Antibody variants against an ArsC family reductase

The starting design was an antibody Fv modelled against an ArsC family reductase from Pseudomonadota. Its heavy-chain loops lay across target loops and adjoining helices, while acidic light-chain residues faced a basic patch.

Target: MTVLLYGIPNCDTVKKARTWLDANGVAYTFHDFKKQGVDEAMLRGWLKHVPLATLLNRKGTTWRTLSDADKARAEQEAGAIALMQQSPSLIKRPVLAHDGKVMVGFSADQYAGQF

Starting design: VH: EVQLVESGGGLVQPGGSLRLSCAASGFDLSQYEMNWVRQAPGKGLEWVGEILTFDVDFTTHYAESVKGRFTISRDDSKNSLYLQMNSLKTEDTAVYYCARLEYDDQNPADPNYLEQPWGQGTTVTVSS VL: DIVMTQTPLSLSVTPGQPASISCKSSQSLVDDEGDDELNWVLQKPGQSPQRLIYEASNRDSGVPDRFSGSGSGTDFTLKISRVEAEDVGVYYCMQTLKYVTFGQGTKLEIK

The two are predicted to dock like this:
Amino acid sequence: MTVLLYGIPNCDTVKKARTWLDANGVAYTFHDFKKQGVDEAMLRGWLKHVPLATLLNRKGTTWRTLSDADKARAEQEAGAIALMQQSPSLIKRPVLAHDGKVMVGFSADQYAGQF
Amino acid sequence: EVQLVESGGGLVQPGGSLRLSCAASGFDLSQYEMNWVRQAPGKGLEWVGEILTFDVDFTTHYAESVKGRFTISRDDSKNSLYLQMNSLKTEDTAVYYCARLEYDDQNPADPNYLEQPWGQGTTVTVSS
Amino acid sequence: DIVMTQTPLSLSVTPGQPASISCKSSQSLVDDEGDDELNWVLQKPGQSPQRLIYEASNRDSGVPDRFSGSGSGTDFTLKISRVEAEDVGVYYCMQTLKYVTFGQGTKLEIK
Repeated sequence: MTVLLYGIPNCDTVKKARTWLDANGVAYTFHDFKKQGVDEAMLRGWLKHVPLATLLNRKGTTWRTLSDADKARAEQEAGAIALMQQSPSLIKRPVLAHDGKVMVGFSADQYAGQF
Repeated sequence: EVQLVESGGGLVQPGGSLRLSCAASGFDLSQYEMNWVRQAPGKGLEWVGEILTFDVDFTTHYAESVKGRFTISRDDSKNSLYLQMNSLKTEDTAVYYCARLEYDDQNPADPNYLEQPWGQGTTVTVSS
Repeated sequence: DIVMTQTPLSLSVTPGQPASISCKSSQSLVDDEGDDELNWVLQKPGQSPQRLIYEASNRDSGVPDRFSGSGSGTDFTLKISRVEAEDVGVYYCMQTLKYVTFGQGTKLEIK
């Protein structure tokens, strides 16, 4: 089964996740949000498994730079998807997808439970 | 462990320039909003300015009292933050701290993003 | 700019007695996640500032449970249930909703 890890490679938590996967012999493919982009199908696929509030970062720097109109549109899934495609930094990271499961964030205990 | 260490303080004449450094360890500086805060002798804490994350191209903001005279920058190869202070005035005399004051919910399972490290401070004295 | 107002500015307390510090902001500090972006920071004599409370009511790791924060929106309170000698210093409220603003500070002294 393919293990997919998504994020931005400079993020400390993404680095920790990659280090854990490497140290535990888990082969994975990394998807760089900034270089490879984020399409609607990817986001909708994740949202079948996790709530929007788990995926959308509404406390971070990128969110704080959005207009009030854009913030209001993110109250609905379709608007949030459009914003996350436009500004992938709005996506909480890393996203781990394998065996039909999706996890957001990194915790060594949670990862150990998956593999 | 998460640490911040300031350096570069000293005595400088009014109108002079000084560059402060803040070395970060235990975290990647570029991922966090970073702040300079100062404290004049016998006074309270005063925010000086911030530099945001790589997500927004390291945008900076400054307190009105220093705008146009101070510049915050980063050097990712050294995991360091800088405060360039130009056109210094006697009222800029203070202990200068770097600190990670805001946090970002980019990493919901990572407790490090909730930490608020402060450096030990470095003293700048602006006097004739 | 968000203005932070602390009262009192100075507080002298007998050891073992409670202390209470008020902080009021000129605007609501509630963020888009519904959390108050209000922090309490202590600067002990000769030391760097250190955070005690974040998001109005959450104690940082290692902070004794005699410290508690309460309030929301624009009105916040820091309480120390039993003041100890090690609690001396200057207490600041600090908002992080829009840039960063500190209150004036409350100097806590022991009688």

All structures, and the direction of every change in binding, were computed predictions that no measurement confirmed. Residues were numbered sequentially along each chain.

Target Lys59 was surrounded by salt bridges from light-chain Asp31, Asp35, Glu37 and Glu55. Heavy-chain Glu33, Leu52 and Val56 gathered around target Thr61, and CDR-H3 reached target Asn57, Lys92 and Arg93.

Mutant 1 combined heavy-chain p.Glu102Ser with light-chain p.Asp35Asn and p.Glu55Leu, and was a poorer predicted binder. Heavy-chain Glu102 had only grazed the target, but both light-chain edits removed salt bridges to target Lys59, probably leaving its charge less well compensated. The starting design remained the parent sequence.

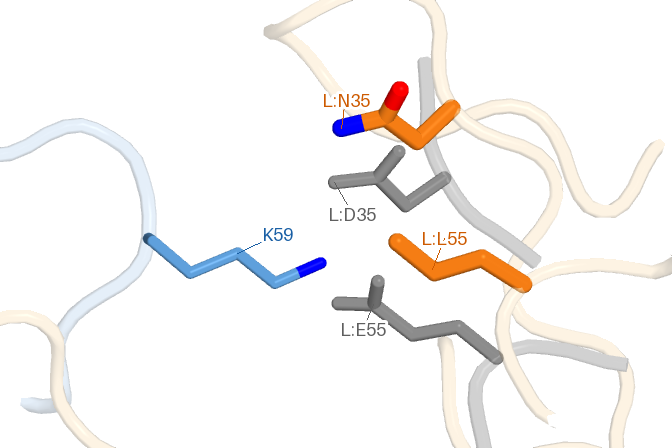
Light-chain p.Asp35Asn and p.Glu55Leu beside target Lys59, with old side chains gray, new ones orange and target residues blue. Each close-up shows one of several predicted models, with close polar atoms joined by dashes; some don't hold up in repeat predictions, and the text doesn't count them.

Mutant 2, heavy-chain p.Ala109Phe with light-chain p.Asp35Tyr, came out far behind in the prediction. Bulky rings replaced an alanine resting against target Phe106 and an aspartate paired with target Lys59. The complex could not be modelled reliably, so the new contacts were unknown.

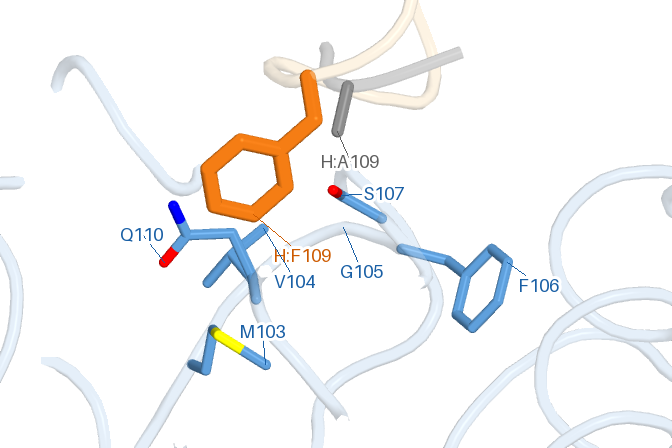
Heavy-chain p.Ala109Phe near target Met103, Phe106 and Gln110.

Mutant 3 carried heavy-chain p.Asp55Phe and p.Val56Ser with light-chain p.Asp31Tyr, and was predicted to bind much more weakly. The aspartates had paired with target Arg93 and Lys59, respectively, and the valine had touched Thr61. Losing those charges may have mattered, though no dependable structure emerged.

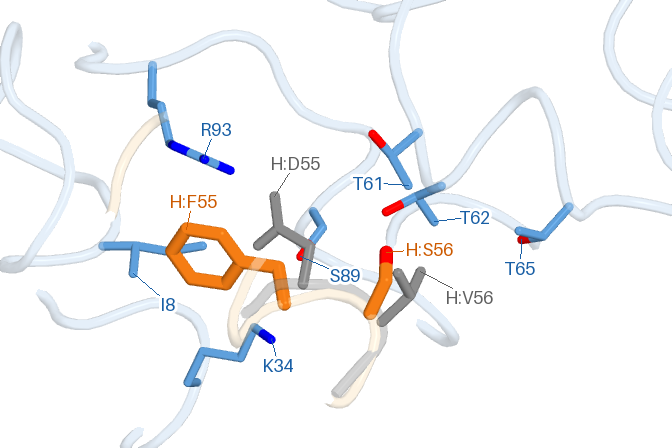
Heavy-chain p.Asp55Phe and p.Val56Ser laid onto the parent's pose, near target Thr61, Ser89 and Arg93.

Mutant 4 joined heavy-chain p.Thr53Asn and p.Asp105Ile to light-chain p.Asp32Ser. It was predicted to bind much more tightly and became the parent sequence. Heavy-chain Asn53 hydrogen-bonded to target Thr61, which threonine had scarcely reached. Heavy-chain position 105 exchanged a salt bridge to target Lys92 for a backbone-to-backbone hydrogen bond with Lys59. The light-chain serine gave up a salt bridge to target Lys71, but kept the hydrogen bonds to Arg58 and Trp63 and settled against Arg58. Close fit seemed to outweigh charge pairing here, although no edit could be credited alone.

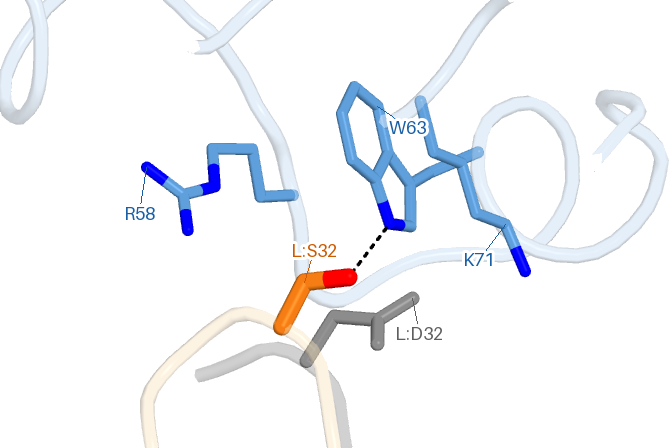
Light-chain p.Asp32Ser among target Arg58, Trp63 and Lys71.

In mutant 5, heavy-chain p.Gln31Asn and p.Ala109Gly with light-chain p.Ser32Asp were predicted to destabilize the complex greatly. The aspartate recovered the salt bridge to target Lys71 but no longer nestled against Arg58. The shorter asparagine kept its hydrogen bonds while losing packing against target Asp12, and heavy-chain position 109 stayed peripheral. The extra charge pair apparently could not offset a looser fit.

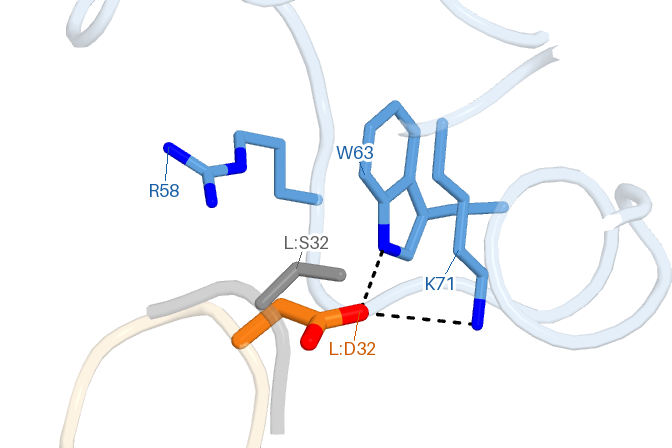
Light-chain p.Ser32Asp among target Arg58, Trp63 and Lys71.

Mutant 6, heavy-chain p.Asp104Ile with light-chain p.Ser32Gly and p.Glu37Asp, came out behind in the prediction. Isoleucine could not reproduce the aspartate's hydrogen bonds to target Asn57 and the Thr61 backbone, and glycine had no side chain to offer Trp63. These losses were the likelier causes, since light-chain Asp37 still paired with target Lys59.

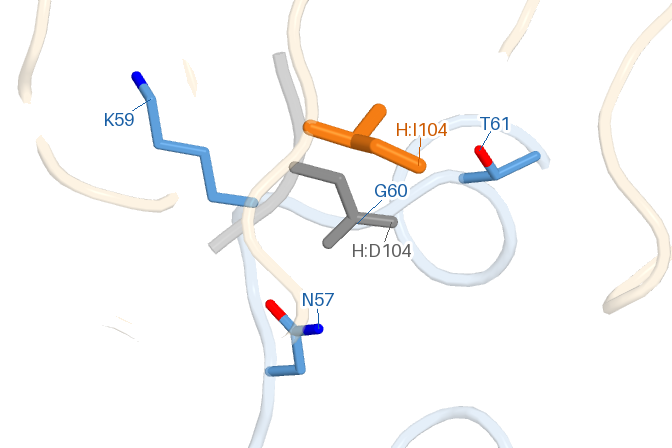
Heavy-chain p.Asp104Ile beside target Asn57, Gly60 and Thr61.

Mutant 7 combined heavy-chain p.Tyr103Gln with light-chain p.Asp31Arg and p.Glu37Gln, and was a far poorer predicted binder. The tyrosine's packing against target Lys59 and its backbone hydrogen bond to Arg64 disappeared. Both light-chain edits removed salt bridges to target Lys59, and the arginine brought a presumably repulsive positive charge near Lys59 and Arg64.

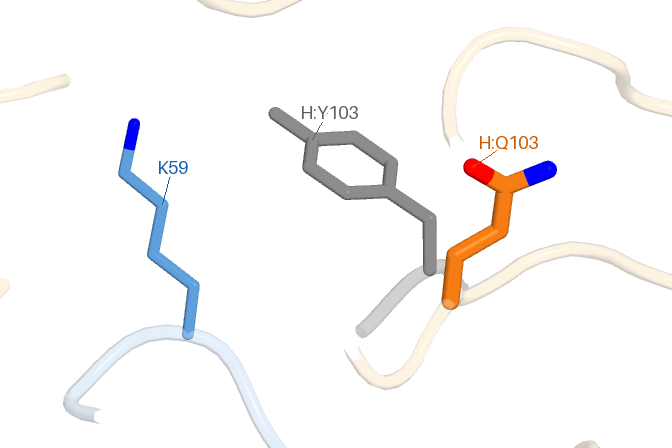
Heavy-chain p.Tyr103Gln beside target Lys59.

Mutant 8, heavy-chain p.Gln31Asn and p.Ile105Leu, came out ahead in the prediction and became the parent sequence. Asparagine engaged target Asn10 and Asp12 as glutamine had, and leucine held Lys59 as isoleucine had, so these contacts did not explain the gain. Elsewhere, heavy-chain Asp28 regained a salt bridge to target Lys15, and heavy-chain Gln106 shifted its hydrogen bonding from the target's Arg93 side chain to the Ile91 and Arg93 backbone.

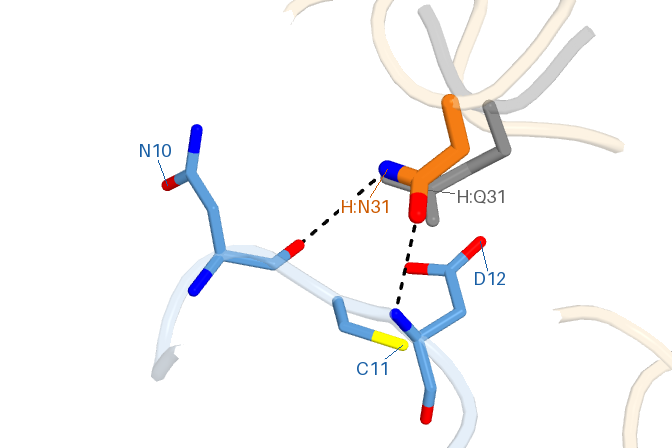
Heavy-chain p.Gln31Asn beside target Asn10, Cys11 and Asp12.

Mutant 9 carried heavy-chain p.Asp28Ala and p.Tyr103Glu with light-chain p.Leu97Tyr, and was predicted to bind far more weakly. Alanine removed a like charge near target Asp12 but also the salt bridge to Lys15. Glutamate, like glutamine earlier, only brushed target Lys59 and Arg64, suggesting that the aromatic ring was a better surface for the lysine's long side chain. The light-chain tyrosine found no lasting contact.

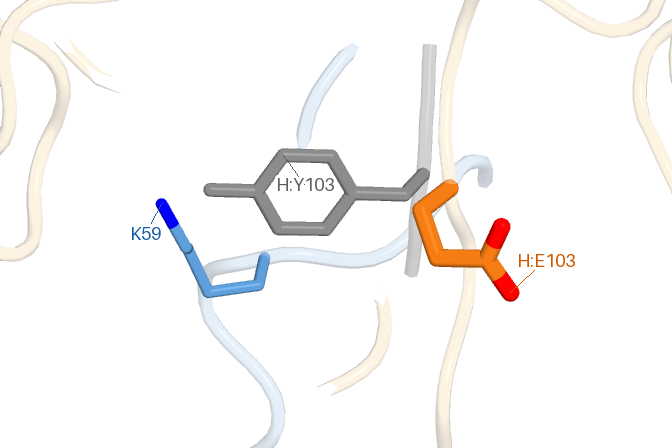
Heavy-chain p.Tyr103Glu beside target Lys59.

Mutant 10, heavy-chain p.Ala109Phe with light-chain p.Glu33Thr, was a poorer predicted binder. Phenylalanine spread over the target surface around Met103, Phe106 and Gln110, abandoning alanine's contacts with Thr13 and Lys16. Threonine hydrogen-bonded to target Lys59 but could not keep the salt bridge to Arg58. Heavy-chain Gln106 also lost hydrogen bonds, so the added packing may have come at the cost of displacing CDR-H3.

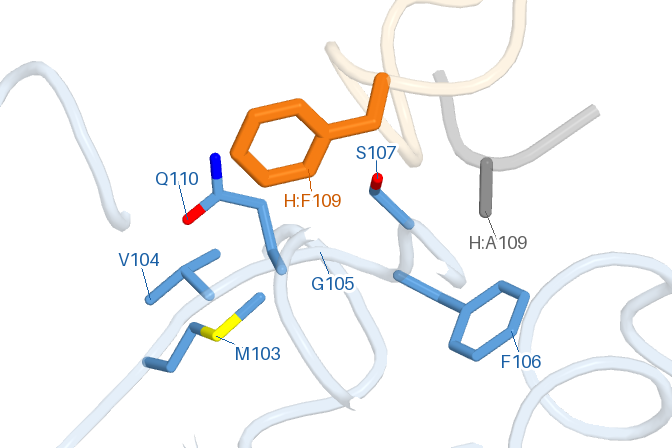
Heavy-chain p.Ala109Phe near target Met103, Phe106 and Gln110, with the parent laid onto the new pose.

In mutant 11, heavy-chain p.Asp104Thr, p.Leu105Tyr and p.Pro108Ile were predicted to destabilize the complex. Threonine, though polar, lost the hydrogen bonds to target Asn57 and Thr61. Tyrosine lay against target Lys92 without leucine's backbone bond to Lys59, while isoleucine, like proline, only skimmed Thr13. A weaker hold on the target loop around Lys59 was the plausible cause.

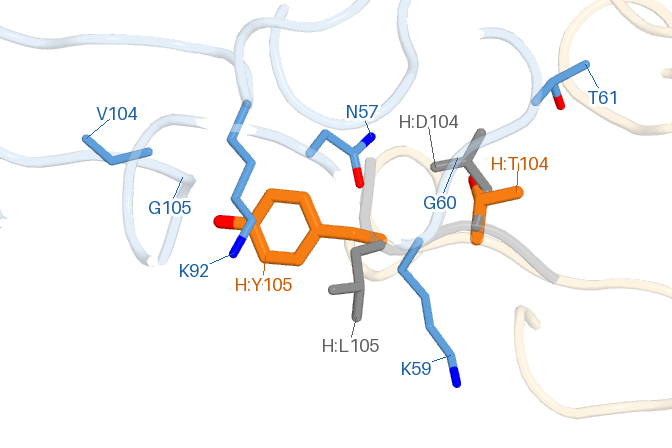
Heavy-chain p.Leu105Tyr and p.Asp104Thr near target Asn57, Lys59, Thr61 and Lys92.

Mutant 12, heavy-chain p.Asn53Tyr, p.Phe54Tyr and p.Gln106Tyr, came out far behind in the prediction. Asparagine had bonded to target Thr61, phenylalanine had rested on Ile8, Asn10 and Cys11, and glutamine had bonded to the backbone of Ser89, Ile91 and Arg93. The tyrosines may have been too large, but the modelled placement was too uncertain to tell.

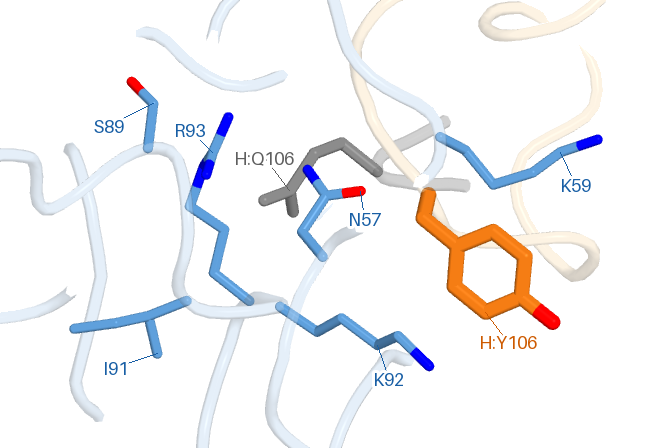
Heavy-chain p.Gln106Tyr near target Asn57, Ser89, Ile91 and Arg93.

Mutant 13 carried heavy-chain p.Asp28Thr, p.Leu105Asp and p.Ala109Gly, and was a much poorer predicted binder. Threonine traded the salt bridge to target Lys15 for hydrogen bonds to Asp12, and glycine let go of Thr13 and Lys16. Aspartate restored the salt bridge to target Lys92 but lost the backbone bond to Lys59. This reversal of the exchange in mutant 4 again suggested that the backbone bond was worth more.

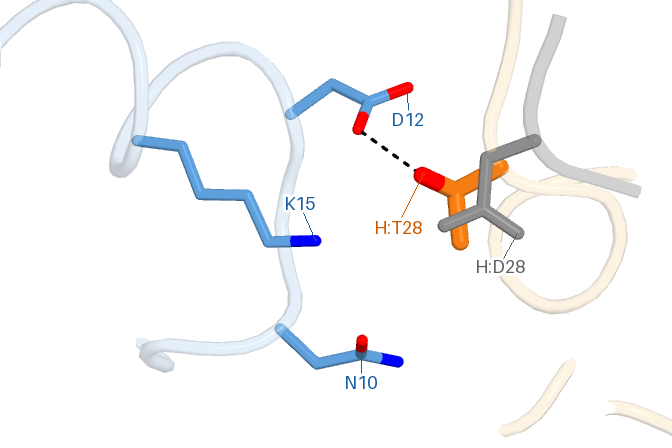
Heavy-chain p.Asp28Thr near target Asn10, Asp12 and Lys15.

In mutant 14, heavy-chain p.Asn31Gln, p.Leu105Ile and p.Pro108Glu were predicted to stabilize the complex, and all entered the parent sequence. Glutamine added packing against target Cys11, isoleucine kept the hold on Lys59, and glutamate made no persistent contact where proline had grazed Thr13. Because the first two edits undid mutant 8, this sequence differed from mutant 4 only by p.Pro108Glu. The successive gains therefore pointed to that edit, although its contacts offered no explanation.

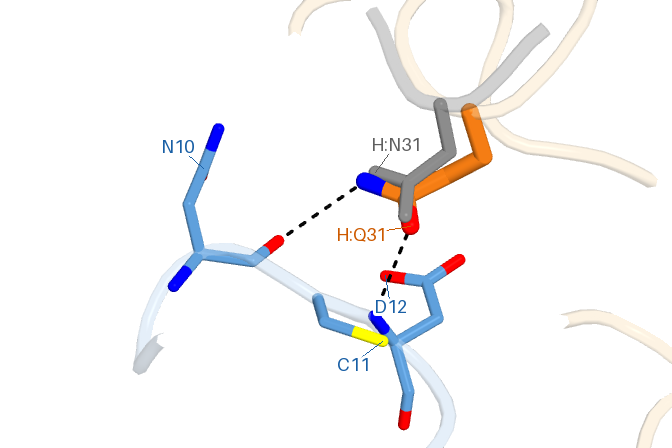
Heavy-chain p.Asn31Gln beside target Asn10, Cys11 and Asp12.

Mutant 15, heavy-chain p.Gln31His and p.Gln106Asn with light-chain p.Ser32Asp, was predicted to bind much more weakly. Both heavy-chain replacements still formed hydrogen bonds but lost contact with target Cys11. The aspartate again paired with target Lys71, this time giving up both packing and the backbone hydrogen bond at Arg58. Either region could have accounted for the decline.

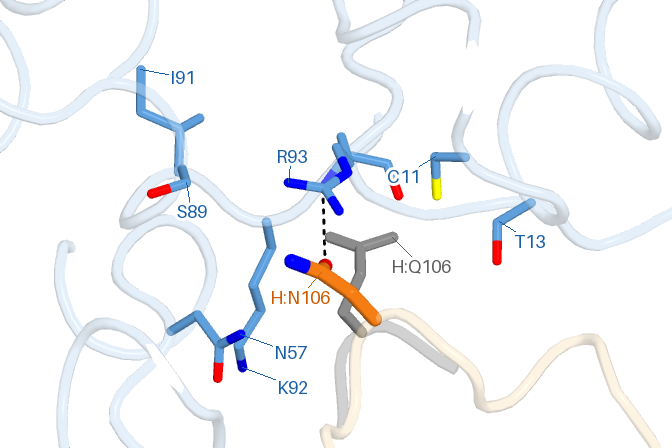
Heavy-chain p.Gln106Asn near target Cys11, Thr13 and Arg93.

Mutant 16 combined heavy-chain p.Asp104Gly and p.Asn107Ser with light-chain p.Glu33Asp, and came out far behind in the prediction. No trustworthy arrangement of the complex was obtained. Glycine removed the side chain that had bonded to target Asn57 and Thr61 and may have loosened CDR-H3, while the shorter acid may have reached target Arg58 less easily. The asparagine had made little contact.

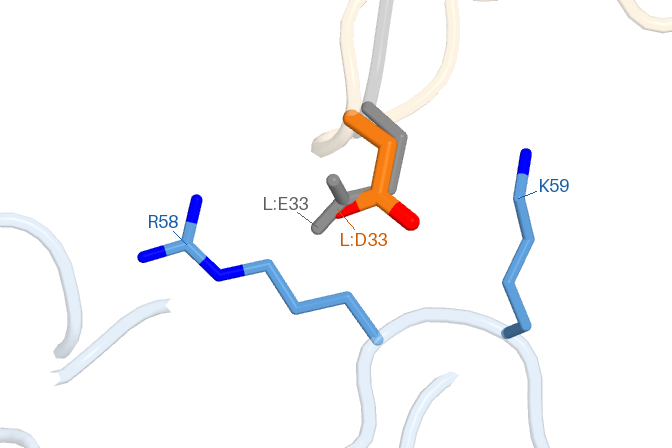
Light-chain p.Glu33Asp beside target Arg58 and Lys59.

Mutant 14 was the best design overall, a far better predicted binder than the start, with a confidently modelled interface. It carried heavy-chain p.Thr53Asn, p.Asp105Ile and p.Pro108Glu with light-chain p.Asp32Ser.

Final design: VH: EVQLVESGGGLVQPGGSLRLSCAASGFDLSQYEMNWVRQAPGKGLEWVGEILNFDVDFTTHYAESVKGRFTISRDDSKNSLYLQMNSLKTEDTAVYYCARLEYDIQNEADPNYLEQPWGQGTTVTVSS VL: DIVMTQTPLSLSVTPGQPASISCKSSQSLVDSEGDDELNWVLQKPGQSPQRLIYEASNRDSGVPDRFSGSGSGTDFTLKISRVEAEDVGVYYCMQTLKYVTFGQGTKLEIK

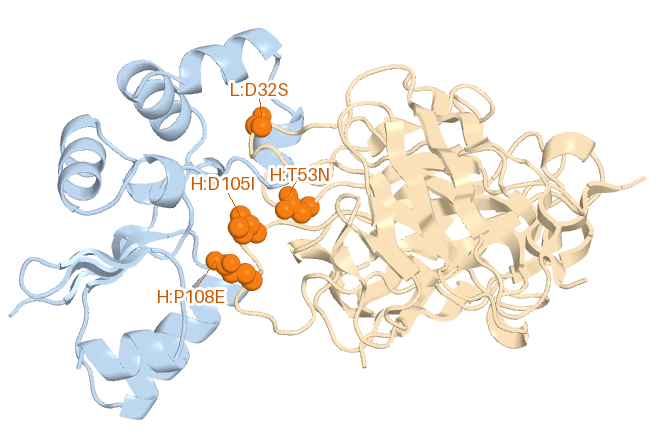
The whole final complex, with the target pale blue, the binder pale orange and side chains that differ from the start as orange spheres.

Since edits came in groups, preferences at single positions remained inferences. The predictions favored acids around target Lys59, supplied by light-chain Asp31, Asp35, Glu37 and Glu55. They also favored light-chain Glu33 against target Arg58, and a small hydroxyl side chain at light-chain position 32 beside target Trp63.

On the heavy chain, they favored aromatic Tyr103 and an aliphatic residue at 105 against target Lys59, and hydrogen-bonding Asn53 and Asp104 around target Thr61. A long amide at heavy-chain 106 suited the space between target Cys11 and Arg93. Alanine at heavy-chain 109 and, for unclear reasons, glutamate at 108 were also preferred. Heavy-chain Glu33 and Asp55 retained salt bridges to target Arg64 and Arg93, respectively, while heavy-chain Gln31 and Phe54 covered the loop at target Asn10.

The predictions disfavored neutralizing or reversing the charges around target Lys59, and putting bulky rings or glycine into closely fitted loop positions. They also went against aspartate at light-chain 32 or heavy-chain 105, where a salt bridge came at the expense of close contact with target Arg58 or Lys59.